# A nanobody against a helical face of a Duganella DUF2249 protein

An arginine stands on a helix of the target, a DUF2249 domain-containing protein from Duganella, offering a positive charge, hydrogen-bond donors and a long aliphatic stem. Nearby, another helical stretch mixes hydrophobic and acidic side chains.

Target sequence: MNSALAPGASSRLLDVGGLEPPEPMVRILEALDTLAPPERLRVLIDREPVPLYRILLRNGYQYHSAVTDEQRYQVTIWLADGA

Starting nanobody: QVQLVESGGGLVQAGGSLRLSCAASGNILRIFEAGWYRQTPGSQRELVATILLRASSNAGNTNYVDSVKGRFTISGDNAKNTVYLQMSSLKPEDTAVYYCNLLILDSRDRKLYEYWGQGTQVTVSS

Modelled complex:
């Protein structure tokens, strides 16, 4: 319901469901190579990627995590505007 | 297996400069993230700087603790699997043991591992 409903917004979907660890984490980190404002990265993942969050925050990213209707997680990631 | 070698520490007068290096060797497919941390006796290890390295360049997204902004620069050299901390305008308050921390994708099993260096002493005299 939140900002995820904005059609045509600059966002990229990355579905890493069904992959064996650590492949989901690797794919997310690779995608960060090209993530820049105003683009957002929307990740669909089977388990909440708690270890990822500290990496994101300390490197200037922000995120929003939500449980989907199918009991998976959607993690939306973006680079916080300059300090 | 991966080994980290830190170097570049030492004694320097206030206002001076040092360049720390953290060279990784072994089964390395990619370094995703590097960080420099520092610790004084009786305190917790604190983050100084991080870089989220891009696969194809020596550039990356960087972040710094406020007390070192404008004085310290973190960088990487992917060809050498080496990360640096350039420290300028050093102050006595910067005296600490400095540790590098690397998040590495292992080339043998394609798993992520976090490695810490053994630390290098930086002493800034007034």
């Amino acid at each position: 319901m939140n900002s995820a409903l904005a059609p045509g917004a600059s966002s990229r979907l990355l579905d890493v469901g069904g992959l064996e660890p650590p492949e989901p984490m690797v794919r997310i980190l690779e995608a960060l190579d090209t993530l820049a404002p105003p683009e957002r990265l929307r990740v669909l993942i089977d388990r909440e990627p708690v270890p990822l969050y500290r990496i994101l925050l300390r490197n200037g990213y922000q995120y929003h995590s939500a449980v989907t209707d199918e009991q998976r997680y959607q993690v939306t990631i973006w680079l916080a505007d300059g300090a | 297996q991966v080994q980290l070698v830190e170097s570049g520490g030492g004694l320097v007068q206030a206002g001076g400069s040092l360049r720390l290096s953290c060279a990784a060797s072994g089964n390395i497919l990619r370094i995703f993230e590097a960080g420099w941390y520092r610790q004084t006796p009786g305190s917790q290890r604190e983050l100084v700087a991080t870089i989220l390295l891009r696969a194809s360049s020596n550039a990356g997204n960087t972040n710094y603790v406020d007390s070192v902004k404008g004085r310290f620069t973190i960088s990487g050299d992917n060809a050498k699997n080496t990360v640096y901390l350039q420290m300028s305008s050093l102050k006595p308050e910067d005296t600490a043991v400095y540790y590098c921390n690397l998040l590495i994708l292992d080339s043998r099993d394609r798993k992520l591992y976090e490695y810490w260096g053994q630390g290098t002493q930086v002493t800034v005299s007034s």

All structures and outcomes here came from prediction, and nothing was measured in a laboratory. Numbering is sequential along each chain. Each mutant was made from, and compared with, the current lead, initially the starting nanobody.

## 1. Arg110 to Gln, Leu112 to Ile

In CDR3, Arg110 formed salt bridges with target Glu23 and Glu30, while Leu112 rested against target Met25 and Val26. The mutant ranked lower. Gln110 only grazed target Pro21 and Pro22, Ile112 kept just Met25, and the nanobody moved, separating its Arg30 from target Asp33. Lost charge pairing or altered packing could explain the decline.

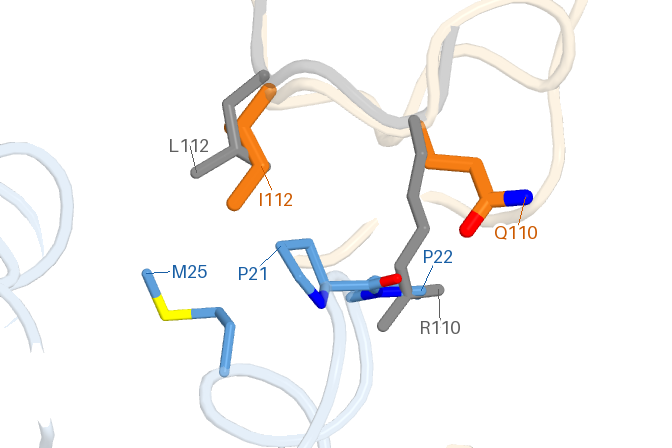
Leu112 to Ile and Arg110 to Gln near target Pro21, Pro22 and Met25, with the old binder overlaid on the new pose (old side chains gray, new orange, target residues blue). These views use one predicted model apiece and draw its polar contacts as dashes; the text goes by what most predictions agree on, which may be fewer bonds.

## 2. Arg30 to Gly, Thr50 to Ser, Lys111 to Val

Arg30 in CDR1 paired with target Asp33, Thr50 in CDR2 hydrogen-bonded to target Asn59 and the Arg58 backbone, and Lys111 lay against target Pro22. Computed binding fell sharply, and the nanobody could not be placed reliably. Removing Arg30's charge and Thr50's methyl group may have loosened separate anchors.

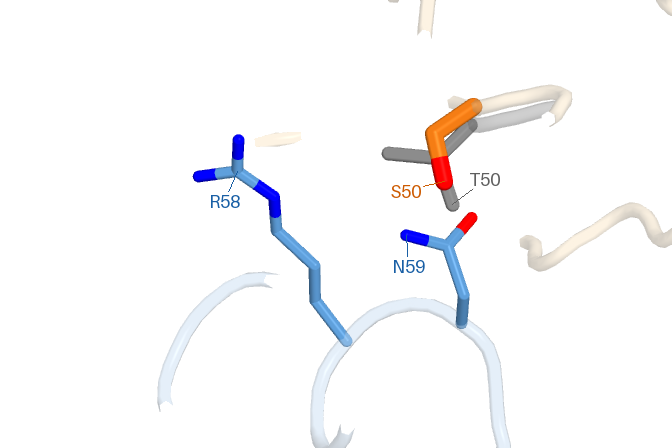
Thr50 to Ser, overlaid on the lead's pose beside target Arg58 and Asn59.

## 3. Glu33 to Asp, Ile51 to Thr, Arg110 to His

The binder's Glu33 engaged target Arg58 and Asn59, Ile51 brushed Asn59, and Arg110 bridged to the target glutamates. Predicted affinity was lower. The new aspartate kept its predecessor's partners and Thr51 remained peripheral, but His110 merely skimmed target Pro21 and Pro22. The broken salt bridges, including binder Arg30's to target Asp33, were plausible causes.

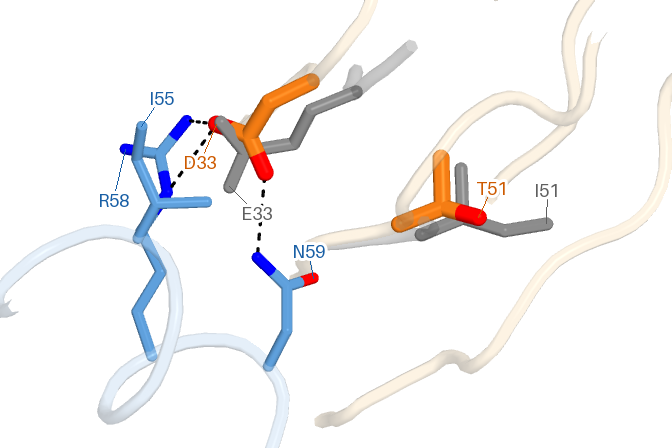
Glu33 to Asp and Ile51 to Thr, with target Ile55, Arg58 and Asn59.

## 4. Leu53 to Val, Leu112 to Asn

Leu53 in CDR2 lightly touched target Asp33, and Leu112 covered target Met25 and Val26. Computed binding went down. Neither new residue held a consistent contact, and small, polar asparagine was probably a poor cover for that hydrophobic patch.

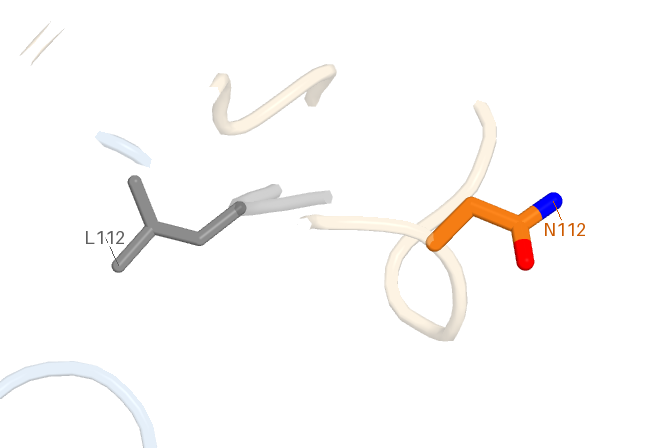
Leu112 to Asn, with the old binder overlaid on the new pose and no target residue close enough to draw.

## 5. Asn101 to Glu, Glu114 to Asp

In CDR3, Asn101 had no persistent partner and Glu114 just reached target Arg58. This mutant ranked lower. Glu101 gained a salt bridge to Arg58, while the shorter Asp114 lost touch. Crowding another carboxylate near the binder's Glu33 may have cost more than the bridge returned.

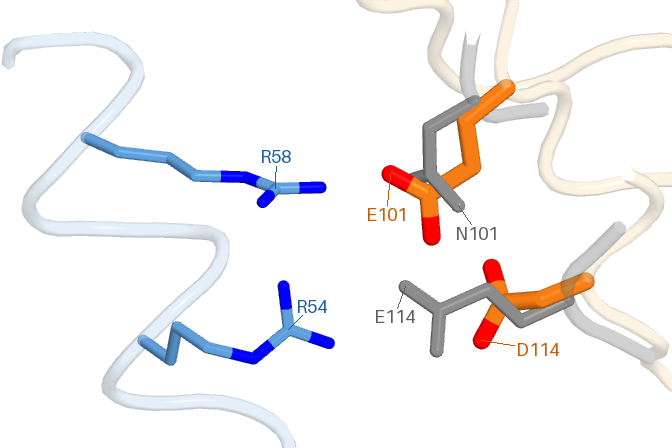
Asn101 to Glu and Glu114 to Asp, with target Arg54 and Arg58.

## 6. Arg30 to Lys, Leu53 to Ile, Arg54 to Glu

Binder Arg30 paired with target Asp33, which the binder's Leu53 and Arg54 also brushed. The replacements lowered predicted affinity. Lys30 lost the bridge and only approached target Glu30, Ile53 changed little, and Glu54 pressed against target Asp33. Lysine apparently could not reproduce arginine's geometry, and the neighboring acids probably repelled each other.

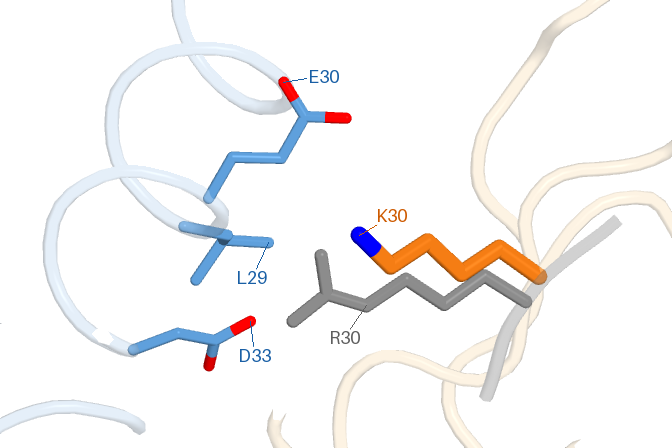
Arg30 to Lys, with target Leu29, Glu30 and Asp33.

## 7. Phe32 to Leu, Asn101 to Tyr, Leu105 to Phe

Phe32 in CDR1 lay across target Val26, Leu29 and Glu30, Asn101 was unengaged, and Leu105 in CDR3 met Val26. Computed binding dropped. In a displaced pose, Tyr101 hydrogen-bonded to target Arg58, but the binder's Leu32 and Phe105 both left Val26, and its Leu52 lost target Leu32 and Tyr61. Redistributing hydrophobic bulk seemed to spoil the fit.

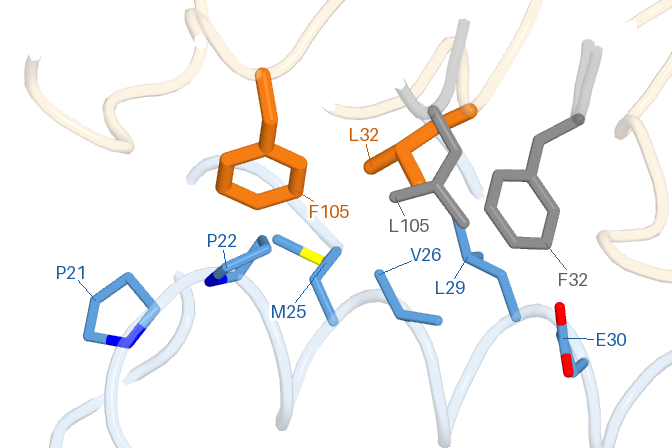
Phe32 to Leu and Leu105 to Phe, with target Pro22, Met25, Val26 and Leu29.

## 8. Arg30 to Asn, Thr50 to Asn, Leu52 to Ile

Arg30 held target Asp33, Thr50 held target Arg58 and Asn59, and Leu52 in CDR2 nestled among target Leu32, Asn59 and Tyr61. The mutant ranked far lower, with no dependable binding arrangement. Charge, hydrogen bonding and side-chain branching had changed together, so their effects could not be separated.

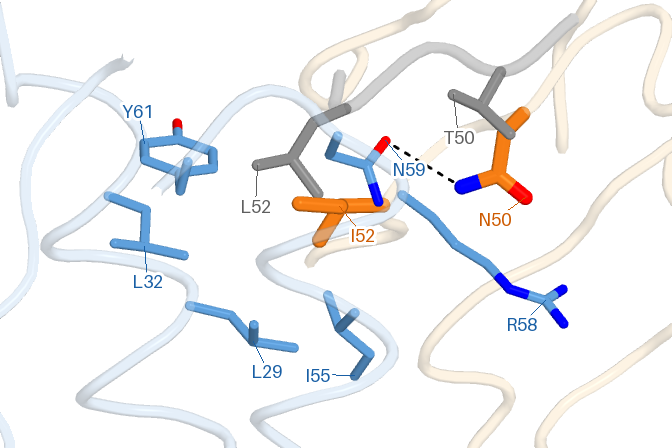
Leu52 to Ile and Thr50 to Asn, with target Leu32, Arg58, Asn59 and Tyr61.

## 9. Arg30 to Val, Leu52 to His

These replacements involved Arg30's bridge to target Asp33 and Leu52's seat beside target Leu32 and Tyr61. Predicted affinity was much lower, and the complex was too uncertain to interpret. Valine cannot form a salt bridge, and polar histidine probably suited the largely hydrophobic seat poorly.

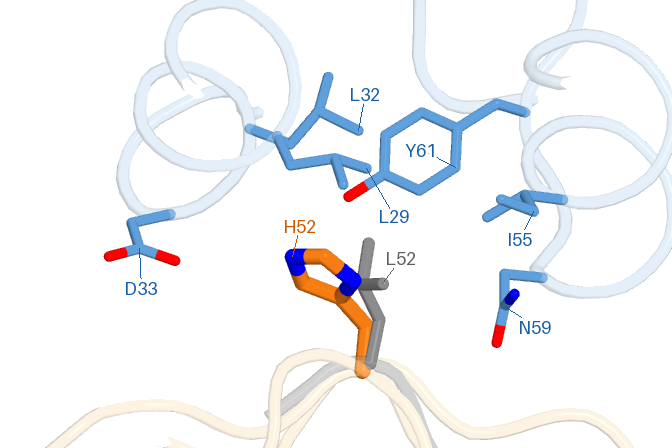
Leu52 to His, overlaid on the lead's pose near target Leu32, Asn59 and Tyr61.

## 10. Leu53 to Arg, Lys111 to Glu

Leu53 skirted target Asp33, and Lys111 leaned on target Pro22. Computed binding went up, and this mutant became the current lead. Arg53 stayed marginal and Glu111 only grazed target Pro21 and Pro22, but binder Glu114 gained a salt bridge to target Arg58 and framework Asn63 settled against target Asn59. The benefit may have been indirect, or reflected positive charge near Asp33.

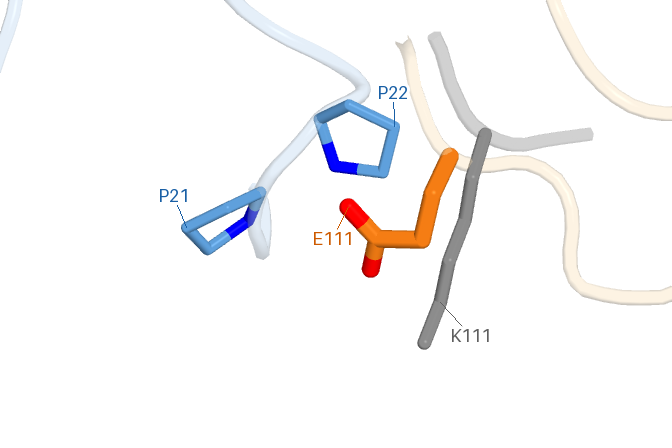
Lys111 to Glu, with target Pro21 and Pro22.

## 11. Thr50 to Ser, Ile51 to Asp, Arg110 to Phe

Thr50 bonded to target Arg58 and Asn59, Ile51 bordered Asn59, and Arg110 now paired only with target Glu23. Ranking fell steeply, and no trustworthy pose emerged. Position 51 usually faces into a nanobody's core, where aspartate could have unsettled CDR2, while phenylalanine offered Glu23 no polar partner.

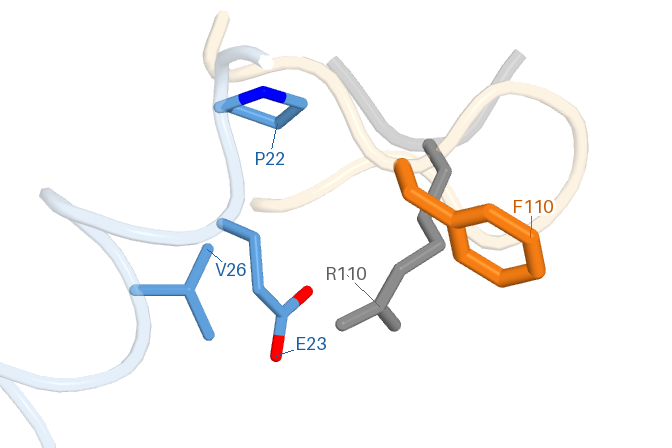
Arg110 to Phe, overlaid on the lead's pose near target Pro22, Glu23 and Val26.

## 12. Phe32 to Met, Glu33 to Val, Arg110 to Tyr

Phe32 covered target Val26, Leu29 and Glu30, binder Glu33 engaged target Arg58 and Asn59, and Arg110 paired with target Glu23. Predicted affinity was higher, and all three replacements were carried forward.

Met32 retained target Val26 and Leu29, Val33 joined it on Leu29, and Tyr110 lay against target Pro22 while hydrogen-bonding to Glu23. Binder Arg30 switched from target Asp33 to Glu30, and binder Arg54 took over Asp33. Better hydrophobic coverage plausibly outweighed the lost bridge to Arg58. Tyrosine also combined a ring with a hydroxyl that could reach Glu23, something glutamine and histidine had not done and phenylalanine lacked.

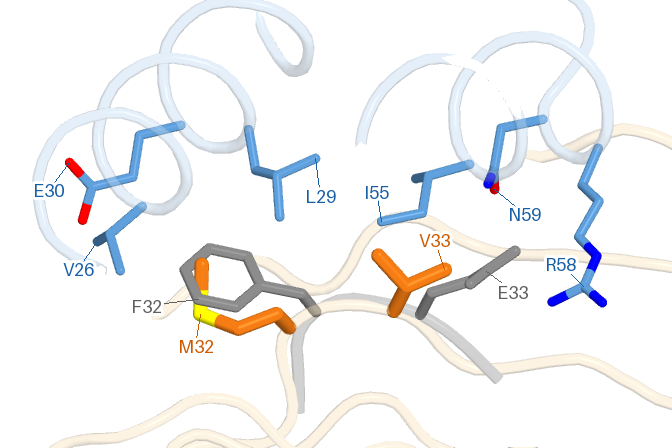
Phe32 to Met and Glu33 to Val, with target Val26, Leu29, Glu30 and Arg58.

## 13. Arg30 to Ser, Leu52 to Glu, Leu105 to Phe

Arg30 paired with target Glu30, Leu52 sat among target Leu32, Asn59 and Tyr61, and Leu105 touched target Val26. Computed binding plunged, leaving the nanobody's position unresolved. Burying a carboxylate at position 52 was probably costly, although the lost arginine or bulkier Phe105 could have contributed.

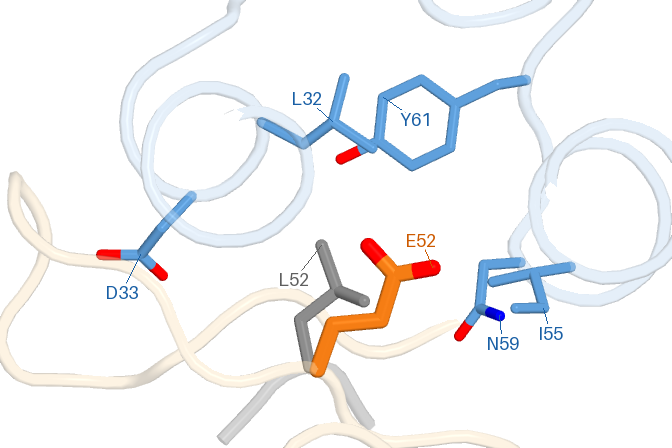
Leu52 to Glu, overlaid on the lead's pose near target Leu32, Asp33, Asn59 and Tyr61.

## 14. Leu29 to Phe, Asn58 to Asp, Asp109 to Val

None of these binder residues, in CDR1, CDR2 and CDR3 respectively, made lasting contact with the target. The mutant ranked higher and became the current lead. The new side chains also stayed clear of the target, so contacts did not explain the gain.

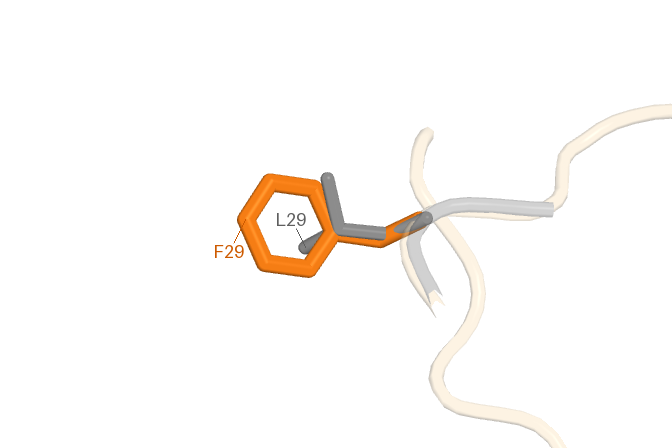
Binder Leu29 to Phe, with no target residue close enough to draw.

## 15. Met32 to Ile, Val33 to Tyr, Leu112 to Ile

Met32 and Val33 shared target Leu29, Met32 also met target Val26, and Leu112 rested on target Pro22 and Met25. Predicted affinity was far lower, without a credible docked structure. Tyrosine may have overfilled valine's space, and the beta-branched isoleucines may have followed the surface less well.

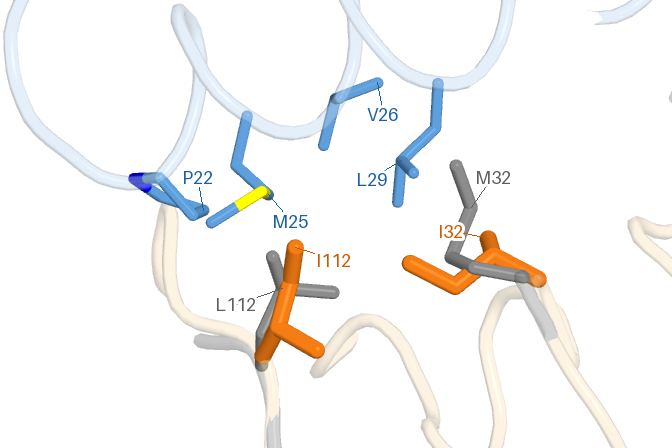
Leu112 to Ile and Met32 to Ile, overlaid on the lead's pose near target Pro22, Met25, Val26 and Leu29.

## 16. Leu52 to Met, Arg54 to His

Leu52 contacted target Leu32, Asn59 and Tyr61, and binder Arg54 formed a salt bridge with target Asp33. Computed binding went down markedly. Met52 reached target Leu29 and Ile55 but left Tyr61, His54 touched Asp33 without the bridge, and framework Tyr37 no longer lay against target Arg58. Both leucine's shape and arginine's charge may have mattered.

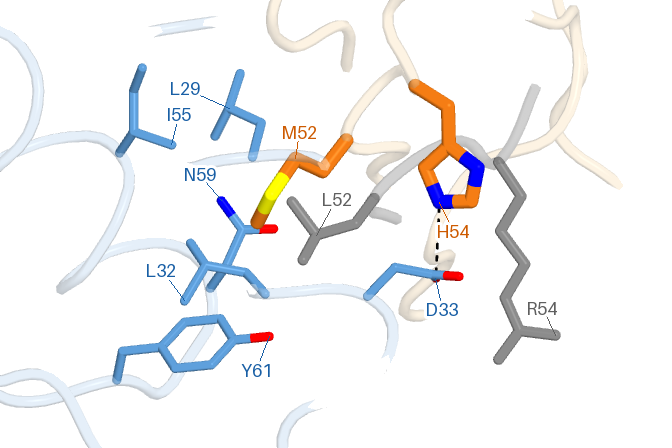
Leu52 to Met and binder Arg54 to His, with target Leu32, Asp33, Ile55 and Tyr61.

## What the predictions favor

The best design was mutant 14, which also carried the replacements from mutants 10 and 12. It ranked far higher than the start, with a confidently predicted interface.

Final nanobody: QVQLVESGGGLVQAGGSLRLSCAASGNIFRIMVAGWYRQTPGSQRELVATILRRASSDAGNTNYVDSVKGRFTISGDNAKNTVYLQMSSLKPEDTAVYYCNLLILDSRVYELYEYWGQGTQVTVSS

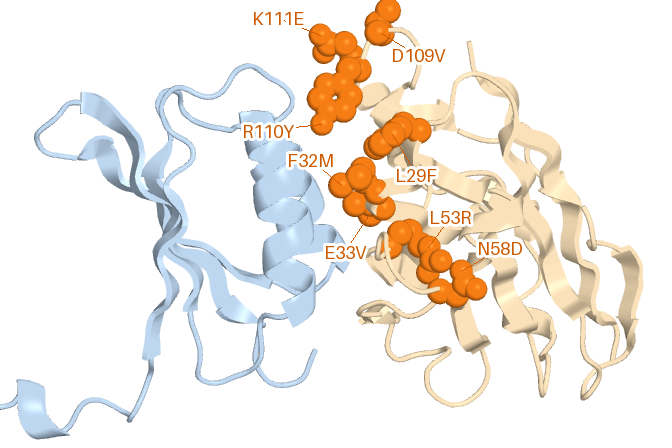
The final complex, with the target pale blue, the binder pale orange and side chains differing from the start as orange spheres.

The predictions favor hydrophobic cover for target Pro22, Met25, Val26 and Leu29, supplied by binder Met32, Val33, Leu105 and Leu112, with Tyr110 adding a hydrogen bond to target Glu23. They favor leucine at binder position 52, beside target Leu32 and Tyr61, and arginines at 30 and 54 facing target Glu30 and Asp33. Around target Arg58 and Asn59 they favor hydrogen bonds from binder Tyr37, Thr50 and Asn63, with Glu114 bridging to target Arg54 and Arg58.

Every mutant that replaced binder Arg30, Thr50, Leu52 or Leu112 ranked lower, even with conservative substitutes, though none changed these positions singly. The predictions argue against disturbing them, against polar residues on the hydrophobic patches, and against placing an acid beside target Asp33.